Client: My target is the bacterial ribonuclease VapC: MANTAIHLDTCFLIRALVPGTEQDRRLRQWLREGQPLCMTSIAWTEFLCGPLKPEELVLAEQIVTVRIDYSEQDARRAAEFFNATGRRRGTLADCMIAASARERGAALVTMNVQDFQCFESFGLKLA

My starting binder is a nanobody, numbered sequentially rather than by an antibody scheme: QVQLVESGGGPVEAGGSLRLSCAASGRTSNLKMMAWFRQAPGKEREFLSVLRLKDGSTSIADSVKGRFTMSRDPAKITVYLQMNGLKPEDTAVYYCAASYLALPPRASSERFQDDWGQGTQVTVSS

Predicted complex (target, then binder):
Amino acid sequence: MANTAIHLDTCFLIRALVPGTEQDRRLRQWLREGQPLCMTSIAWTEFLCGPLKPEELVLAEQIVTVRIDYSEQDARRAAEFFNATGRRRGTLADCMIAASARERGAALVTMNVQDFQCFESFGLKLA
Amino acid sequence: QVQLVESGGGPVEAGGSLRLSCAASGRTSNLKMMAWFRQAPGKEREFLSVLRLKDGSTSIADSVKGRFTMSRDPAKITVYLQMNGLKPEDTAVYYCAASYLALPPRASSERFQDDWGQGTQVTVSS
């Protein structure tokens, strides 16, 4: 099996913390397999801004074992994505998240697949 | 997938003792915790105890502190629940659970959704 890193978006993590959801079940399988789960600082910030019970934060910190700093190379890639997909206002955060995953050869897991499909032609993997 | 197999349940007289065991097999290398719960008829599952596999430390619910003790086999992924001074109100199905996350000591049973044993019946006669 390919050892592709998994990057989570914010909405996926929120749903995965709700017991019994499909996202919860997918997450549990990755945990059983020992799959490292990553999150960009952008997506992590969005997660922290939501209302969180203390238990949820403790769990999220254990689930997301790799929290990825946003680099200059990520910024350059995100700008390329933004410029190539119409410079639409409100999409910059998505470009940043997609760029971080792309630069690392990771697969992005999202509940909003249609928001990220435009980046697949530029090398983003969606899982 | 981890498989959990409980054993050691059965009928017992009030005041008596039982030792439950739970053997884990399958994908055990990433387990962080194992726990005991019970469910009496008509009630929700009640947390009893949890053991951290890394260092063997345990936490036990106040309702059974002093009577129940959790431990593990140092050589394998098997945990035990020693139950002393049993009372009729201890009658329940006892469940073993496992987690790939280090959960808070009183985590709700919903956090163990994917990794439960089949349960073993304990019936305490008065």

Which site are we looking at?

Consultant: A mostly helical patch comprising the target's Leu17, Arg28, Leu31 to Glu33, Glu55, Val58, Leu59, Gln62 and Ile63, with Pro19 in a loop. Every structure and effect on binding here is computed, not measured. Each trial mutates the best binder so far, the template, and is compared with it.

Client: What do Ala102→Ser, Asp114→Ala and Asp115→Thr in CDR3 do to affinity?

Consultant: They are predicted to reduce it. Neither the starting binder nor this variant has a reliable placement on the target, so no contact can account for the drop.

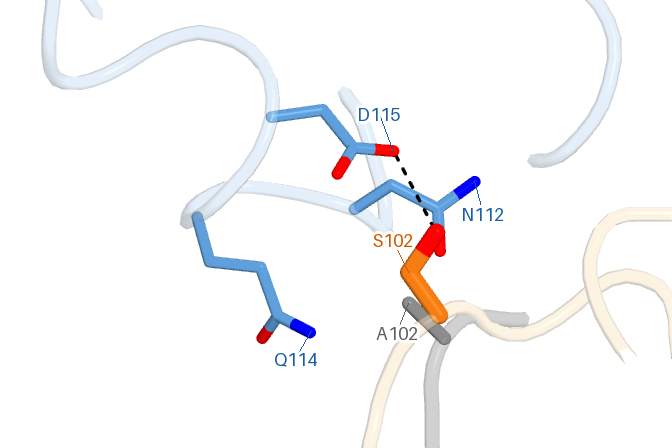
Ala102→Ser near target Asn112, Gln114 and Asp115, with the old side chain overlaid in gray, the new one in orange and target residues in blue. These views use one predicted model apiece and draw its polar contacts as dashes; the text follows the consensus of the predictions, so the two can differ.

Client: Is Glu110→Ile predicted to improve on the template?

Consultant: No, it is a step backward. It replaces a CDR3 charge with a branched hydrocarbon, and the binding position stays uncertain.

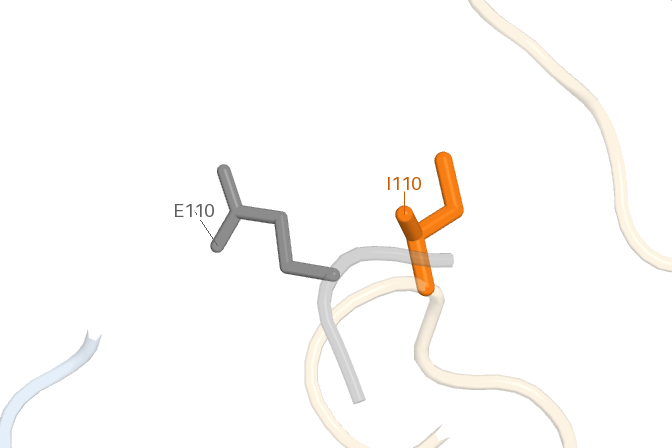
Glu110→Ile, with no target residue near enough to draw.

Client: Estimate the effect of Pro104→Glu, Glu110→Asp and Gln113→Leu.

Consultant: They likely maintain binding at about the same level. CDR3 gains a negative charge and loses a rigid proline, but still finds no definite site. The template stays.

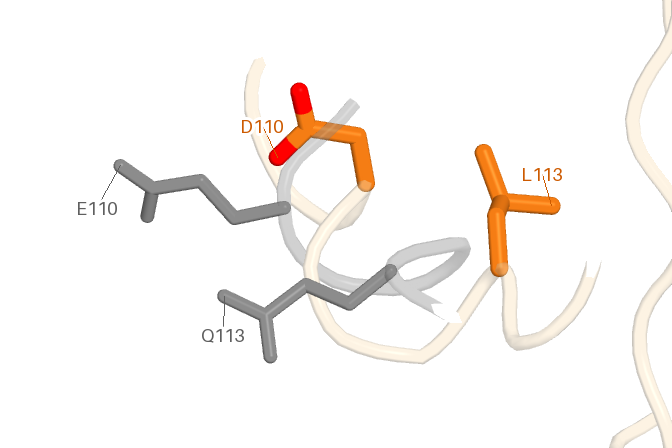
Gln113→Leu and Glu110→Asp, with no target residue in range.

Client: Would I regret ordering Leu101→Ile, Pro104→Lys and Arg111→Lys?

Consultant: Probably; predicted binding gets worse. The changes at 101 and 111 are conservative, while 104 gains a positive charge. Without a trustworthy complex, I cannot say which matters.

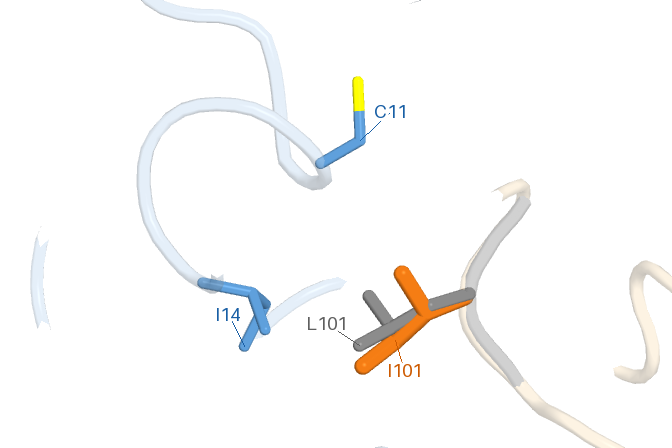
Leu101→Ile overlaid near target Cys11 and Ile14.

Client: What do Leu101→Ala and Leu103→Pro do to affinity?

Consultant: They lower it in the prediction. CDR3 gives up hydrophobic surface and its backbone is constrained, though the placement is too uncertain to link either change to the result.

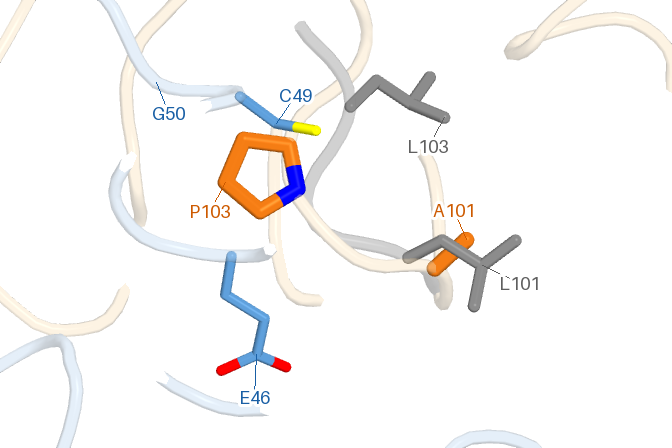
Leu101→Ala and Leu103→Pro overlaid near target Glu46, Cys49 and Gly50.

Client: Does a variant with Arg111→Asn and Asp115→Gly beat the template?

Consultant: No, it is predicted to fall behind. Both mutations remove a CDR3 charge, and again there are no dependable contacts to interpret.

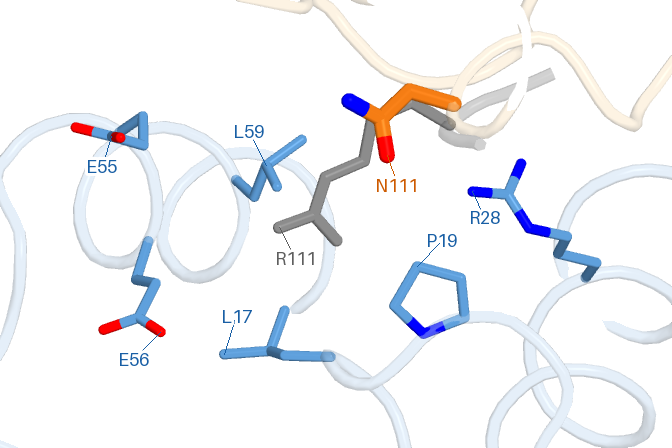
Arg111→Asn with target Leu17, Pro19, Arg28 and Glu55 among its neighbors.

Client: How would you estimate Arg27→Asn together with Asp115→Tyr?

Consultant: They likely impair binding. CDR1 loses a positive charge and CDR3 swaps an acid for a ring, without a convincing pose emerging.

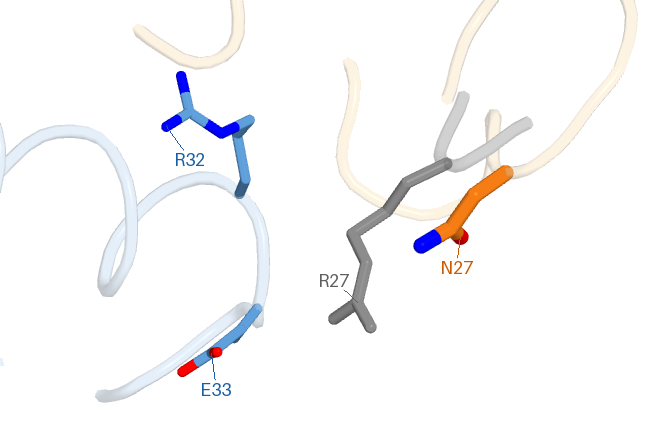
Arg27→Asn beside target Arg32 and Glu33.

Client: Would ordering Arg27→Tyr, Leu101→Asn and Gln113→Met be a mistake?

Consultant: Probably; binding is expected to weaken. Position 101 turns polar and the others become more hydrophobic, but the complex remains unresolved. The starting binder is still the template.

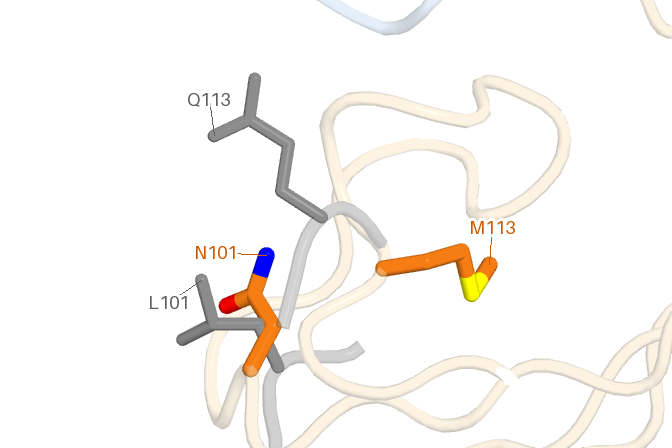
Leu101→Asn and Gln113→Met, with no target residue close enough to show.

Client: What does Gln113→Tyr do to affinity?

Consultant: It raises predicted affinity, and this variant becomes the template. The binder now has a credible pose, with CDR3 against the helical patch. Tyr113 itself only grazes target Arg28, which hardly explains the gain. The ring may favor a loop shape that presents its neighbors to the target, but that is an inference.

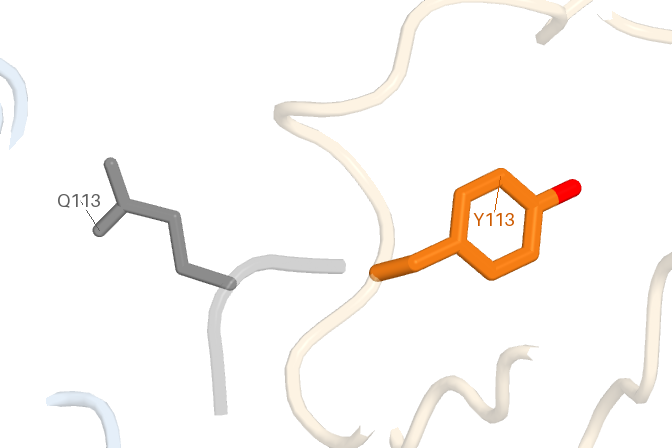
Gln113→Tyr, with no target residue within drawing distance.

Client: Do Ser109→Glu, Arg111→Ser and Phe112→Val make for an improvement?

Consultant: No, a large predicted step backward. In the template, binder Ser109 hydrogen-bonds to target Glu55. Binder Arg111 packs against that glutamate and forms a salt bridge with it, hydrogen-bonds to the backbone of target Leu17, and uses its own backbone to bond with target Arg28. Binder Phe112 rests on target Glu55 and Leu59.

The variant loses its defined pose. Putting an acid near Glu55 while removing the arginine could turn attraction into repulsion, and valine offers less packing surface, but these effects cannot be separated.

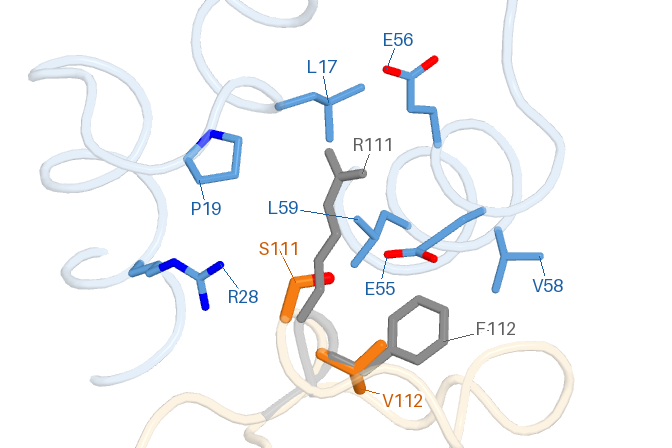
Arg111→Ser and Phe112→Val laid onto the template's pose, near target Leu17, Arg28, Glu55 and Leu59.

Client: Give me your estimate for Tyr100→Leu, Pro105→Ser and Asp115→Trp.

Consultant: They likely improve binding greatly, and all are carried forward. Binder Leu100 packs against target Leu31 and Arg32, as the tyrosine does. Ser105 offers a hydroxyl that hydrogen-bonds to target Glu55, where proline has no lasting contact. Trp115 trades the aspartate's salt bridge with target Arg32 for packing against it, a contact that suits arginine's long chain and flat tip.

The pose also shifts. Binder Leu101 gains contact with target Arg28 and Leu59, and the backbone of binder Ala102 bonds to target Gln62. In exchange, binder Asn30 and Arg111 lose their hydrogen bonds to the backbones of target Arg32 and Leu17, respectively, and binder Pro104 leaves target Val58. The new fit may be the main benefit, and no single mutation can take the credit.

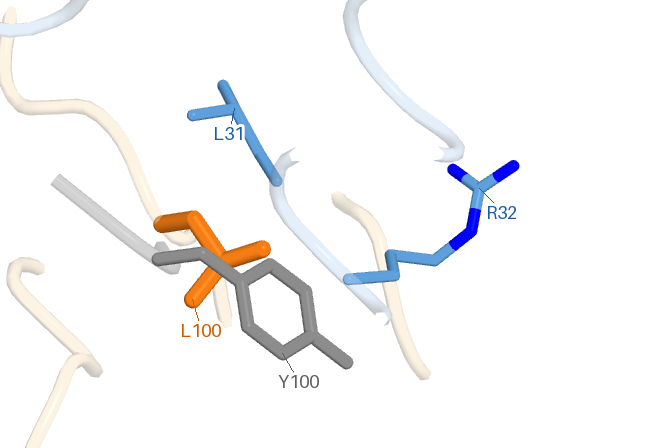
Tyr100→Leu beside target Leu31 and Arg32.

Client: Would I regret ordering Pro104→Glu with Arg111→Gly?

Consultant: No, predicted binding improves, and this is the new template. Position 104 has no persistent target contact before or after. In the shifted pose, Arg111 merely brushes target Pro19 and Gly20, so glycine gives up little. Elsewhere, binder Lys32 in CDR1 gains packing against target Gln62. A more flexible loop might settle better, but contacts at the mutated positions do not explain the gain.

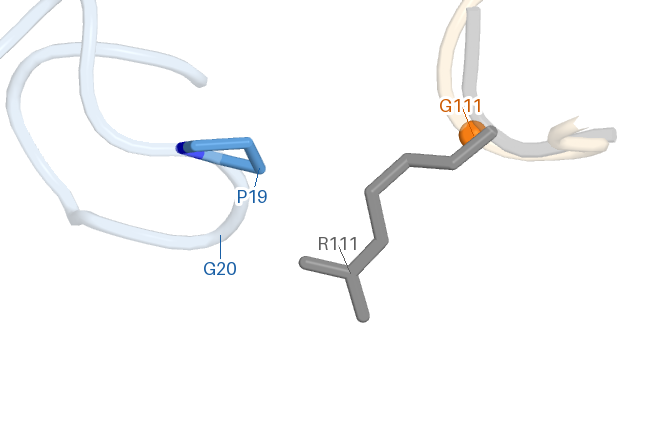
Arg111→Gly near target Pro19 and Gly20.

Client: What do Ser99→Arg, Leu100→Phe and Arg106→Gly do to affinity?

Consultant: They are predicted to cut it sharply, and the pose becomes unreliable. In the template, binder Ser99 lightly touches target Arg28, Leu100 packs against target Leu31 and Arg32, and Arg106 lies on target Pro19. A new arginine near Arg28 could be repelled, and glycine has no side chain to cover Pro19. I cannot single out the phenylalanine, especially since tyrosine occupies position 100 in the earlier pose.

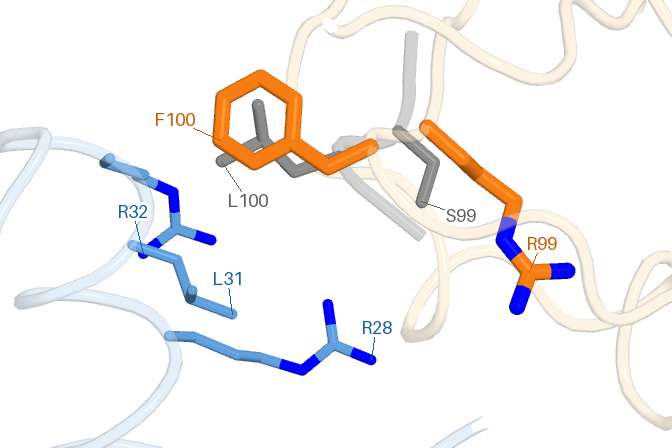
Leu100→Phe and Ser99→Arg near target Arg28, Leu31 and Arg32.

Client: Is Leu101→Trp an advance on the template?

Consultant: No, it is predicted to be far worse. Binder Leu101 nestles among target Arg28, Leu31, Leu59 and Ile63, a largely hydrophobic surface well suited to leucine. With tryptophan, no reliable pose remains. The rigid double ring is probably too bulky for that space.

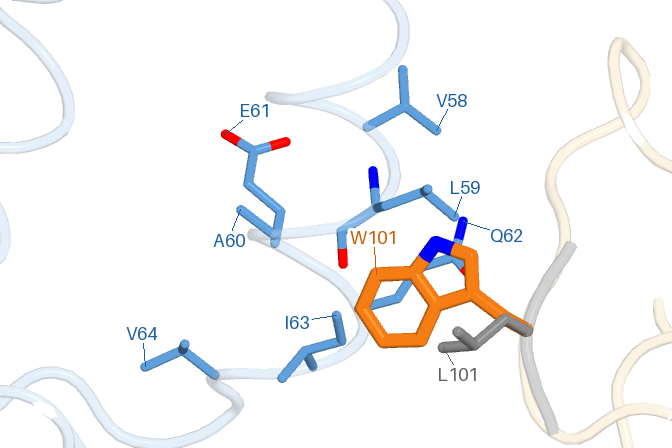
Leu101→Trp laid onto the template's pose, near target Leu59, Gln62 and Ile63.

Client: What is your estimate for Leu100→Ser?

Consultant: It likely impairs binding severely. Leucine packs against target Leu31 and Arg32, whereas serine only skims target Arg28 and Leu31. Binder Leu101 also loses target Ile63, and binder Lys32 loses target Gln62. A small polar side chain seems unable to supply the nonpolar packing that keeps this part of the loop seated.

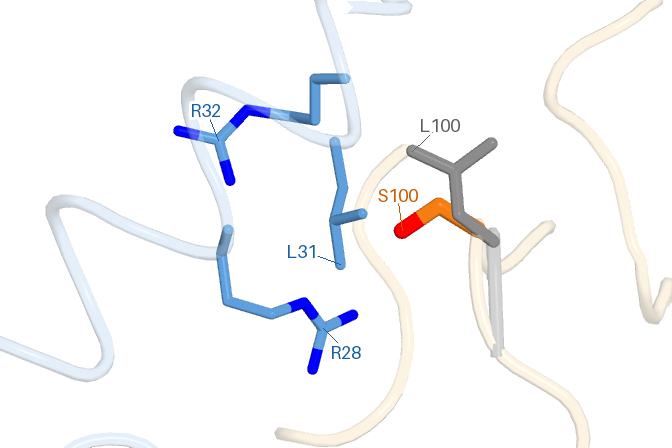
Leu100→Ser beside target Arg28, Leu31 and Arg32.

Client: Is Leu103→Phe something I would regret ordering?

Consultant: Probably; predicted binding gets much worse. Binder Leu103 packs against target Glu55, Val58 and Leu59. Phenylalanine keeps Glu55 and Leu59 but misses Val58, while binder Phe112 loses target Leu59 and binder Lys32 loses target Gln62. Both side chains are hydrophobic, so shape is the likely issue: the flat ring appears to fit less well and disturb its neighbors.

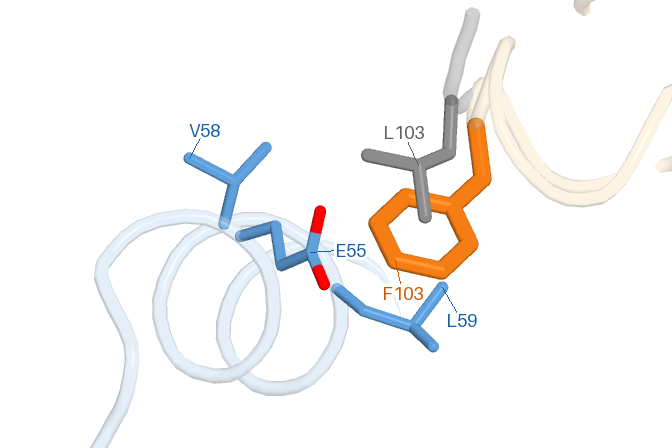
Leu103→Phe beside target Glu55, Val58 and Leu59.

Client: Which design comes out best overall?

Consultant: The one carrying Tyr100→Leu, Pro104→Glu, Pro105→Ser, Arg111→Gly, Gln113→Tyr and Asp115→Trp. It has a confidently modelled interface and is predicted to bind far better than the start: QVQLVESGGGPVEAGGSLRLSCAASGRTSNLKMMAWFRQAPGKEREFLSVLRLKDGSTSIADSVKGRFTMSRDPAKITVYLQMNGLKPEDTAVYYCAASLLALESRASSEGFYDWWGQGTQVTVSS

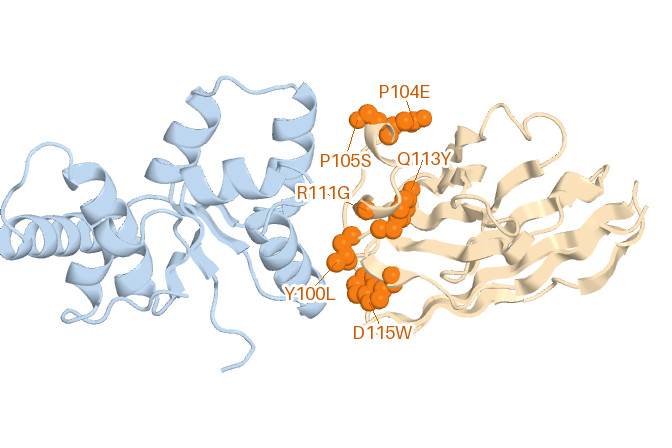
The final complex, with the target in pale blue, the binder in pale orange and the side chains that differ from the start as orange spheres.

Client: What does this target want from a binder?

Consultant: The predictions favor a CDR3 with leucines at 100, 101 and 103, covering the target's Leu31, Val58, Leu59 and Ile63 and the neighboring long side chains. Binder Phe112 adds packing on target Leu59.

Around that core, they favor partners for the target's polar groups. Binder Asp114 forms salt bridges with target Arg28 and Arg32, Trp115 lies against Arg32, and Ser105 hydrogen-bonds to target Glu55. The backbones of binder Ala102 and Phe112 bond to target Gln62 and Arg28, respectively, while binder Lys32 and Arg106 pack against target Gln62 and Pro19. These roles come from the modelled contacts, since none is isolated by a single mutation. Tyrosine at 113 is favored too, although its role is unclear.

The predictions argue against a small polar residue at 100, tryptophan at 101 and phenylalanine at 103. More tentatively, avoid placing an acid beside target Glu55 or an arginine beside target Arg28. On this patch, the modelled preference is for hydrophobic side chains that fit closely, without extra bulk.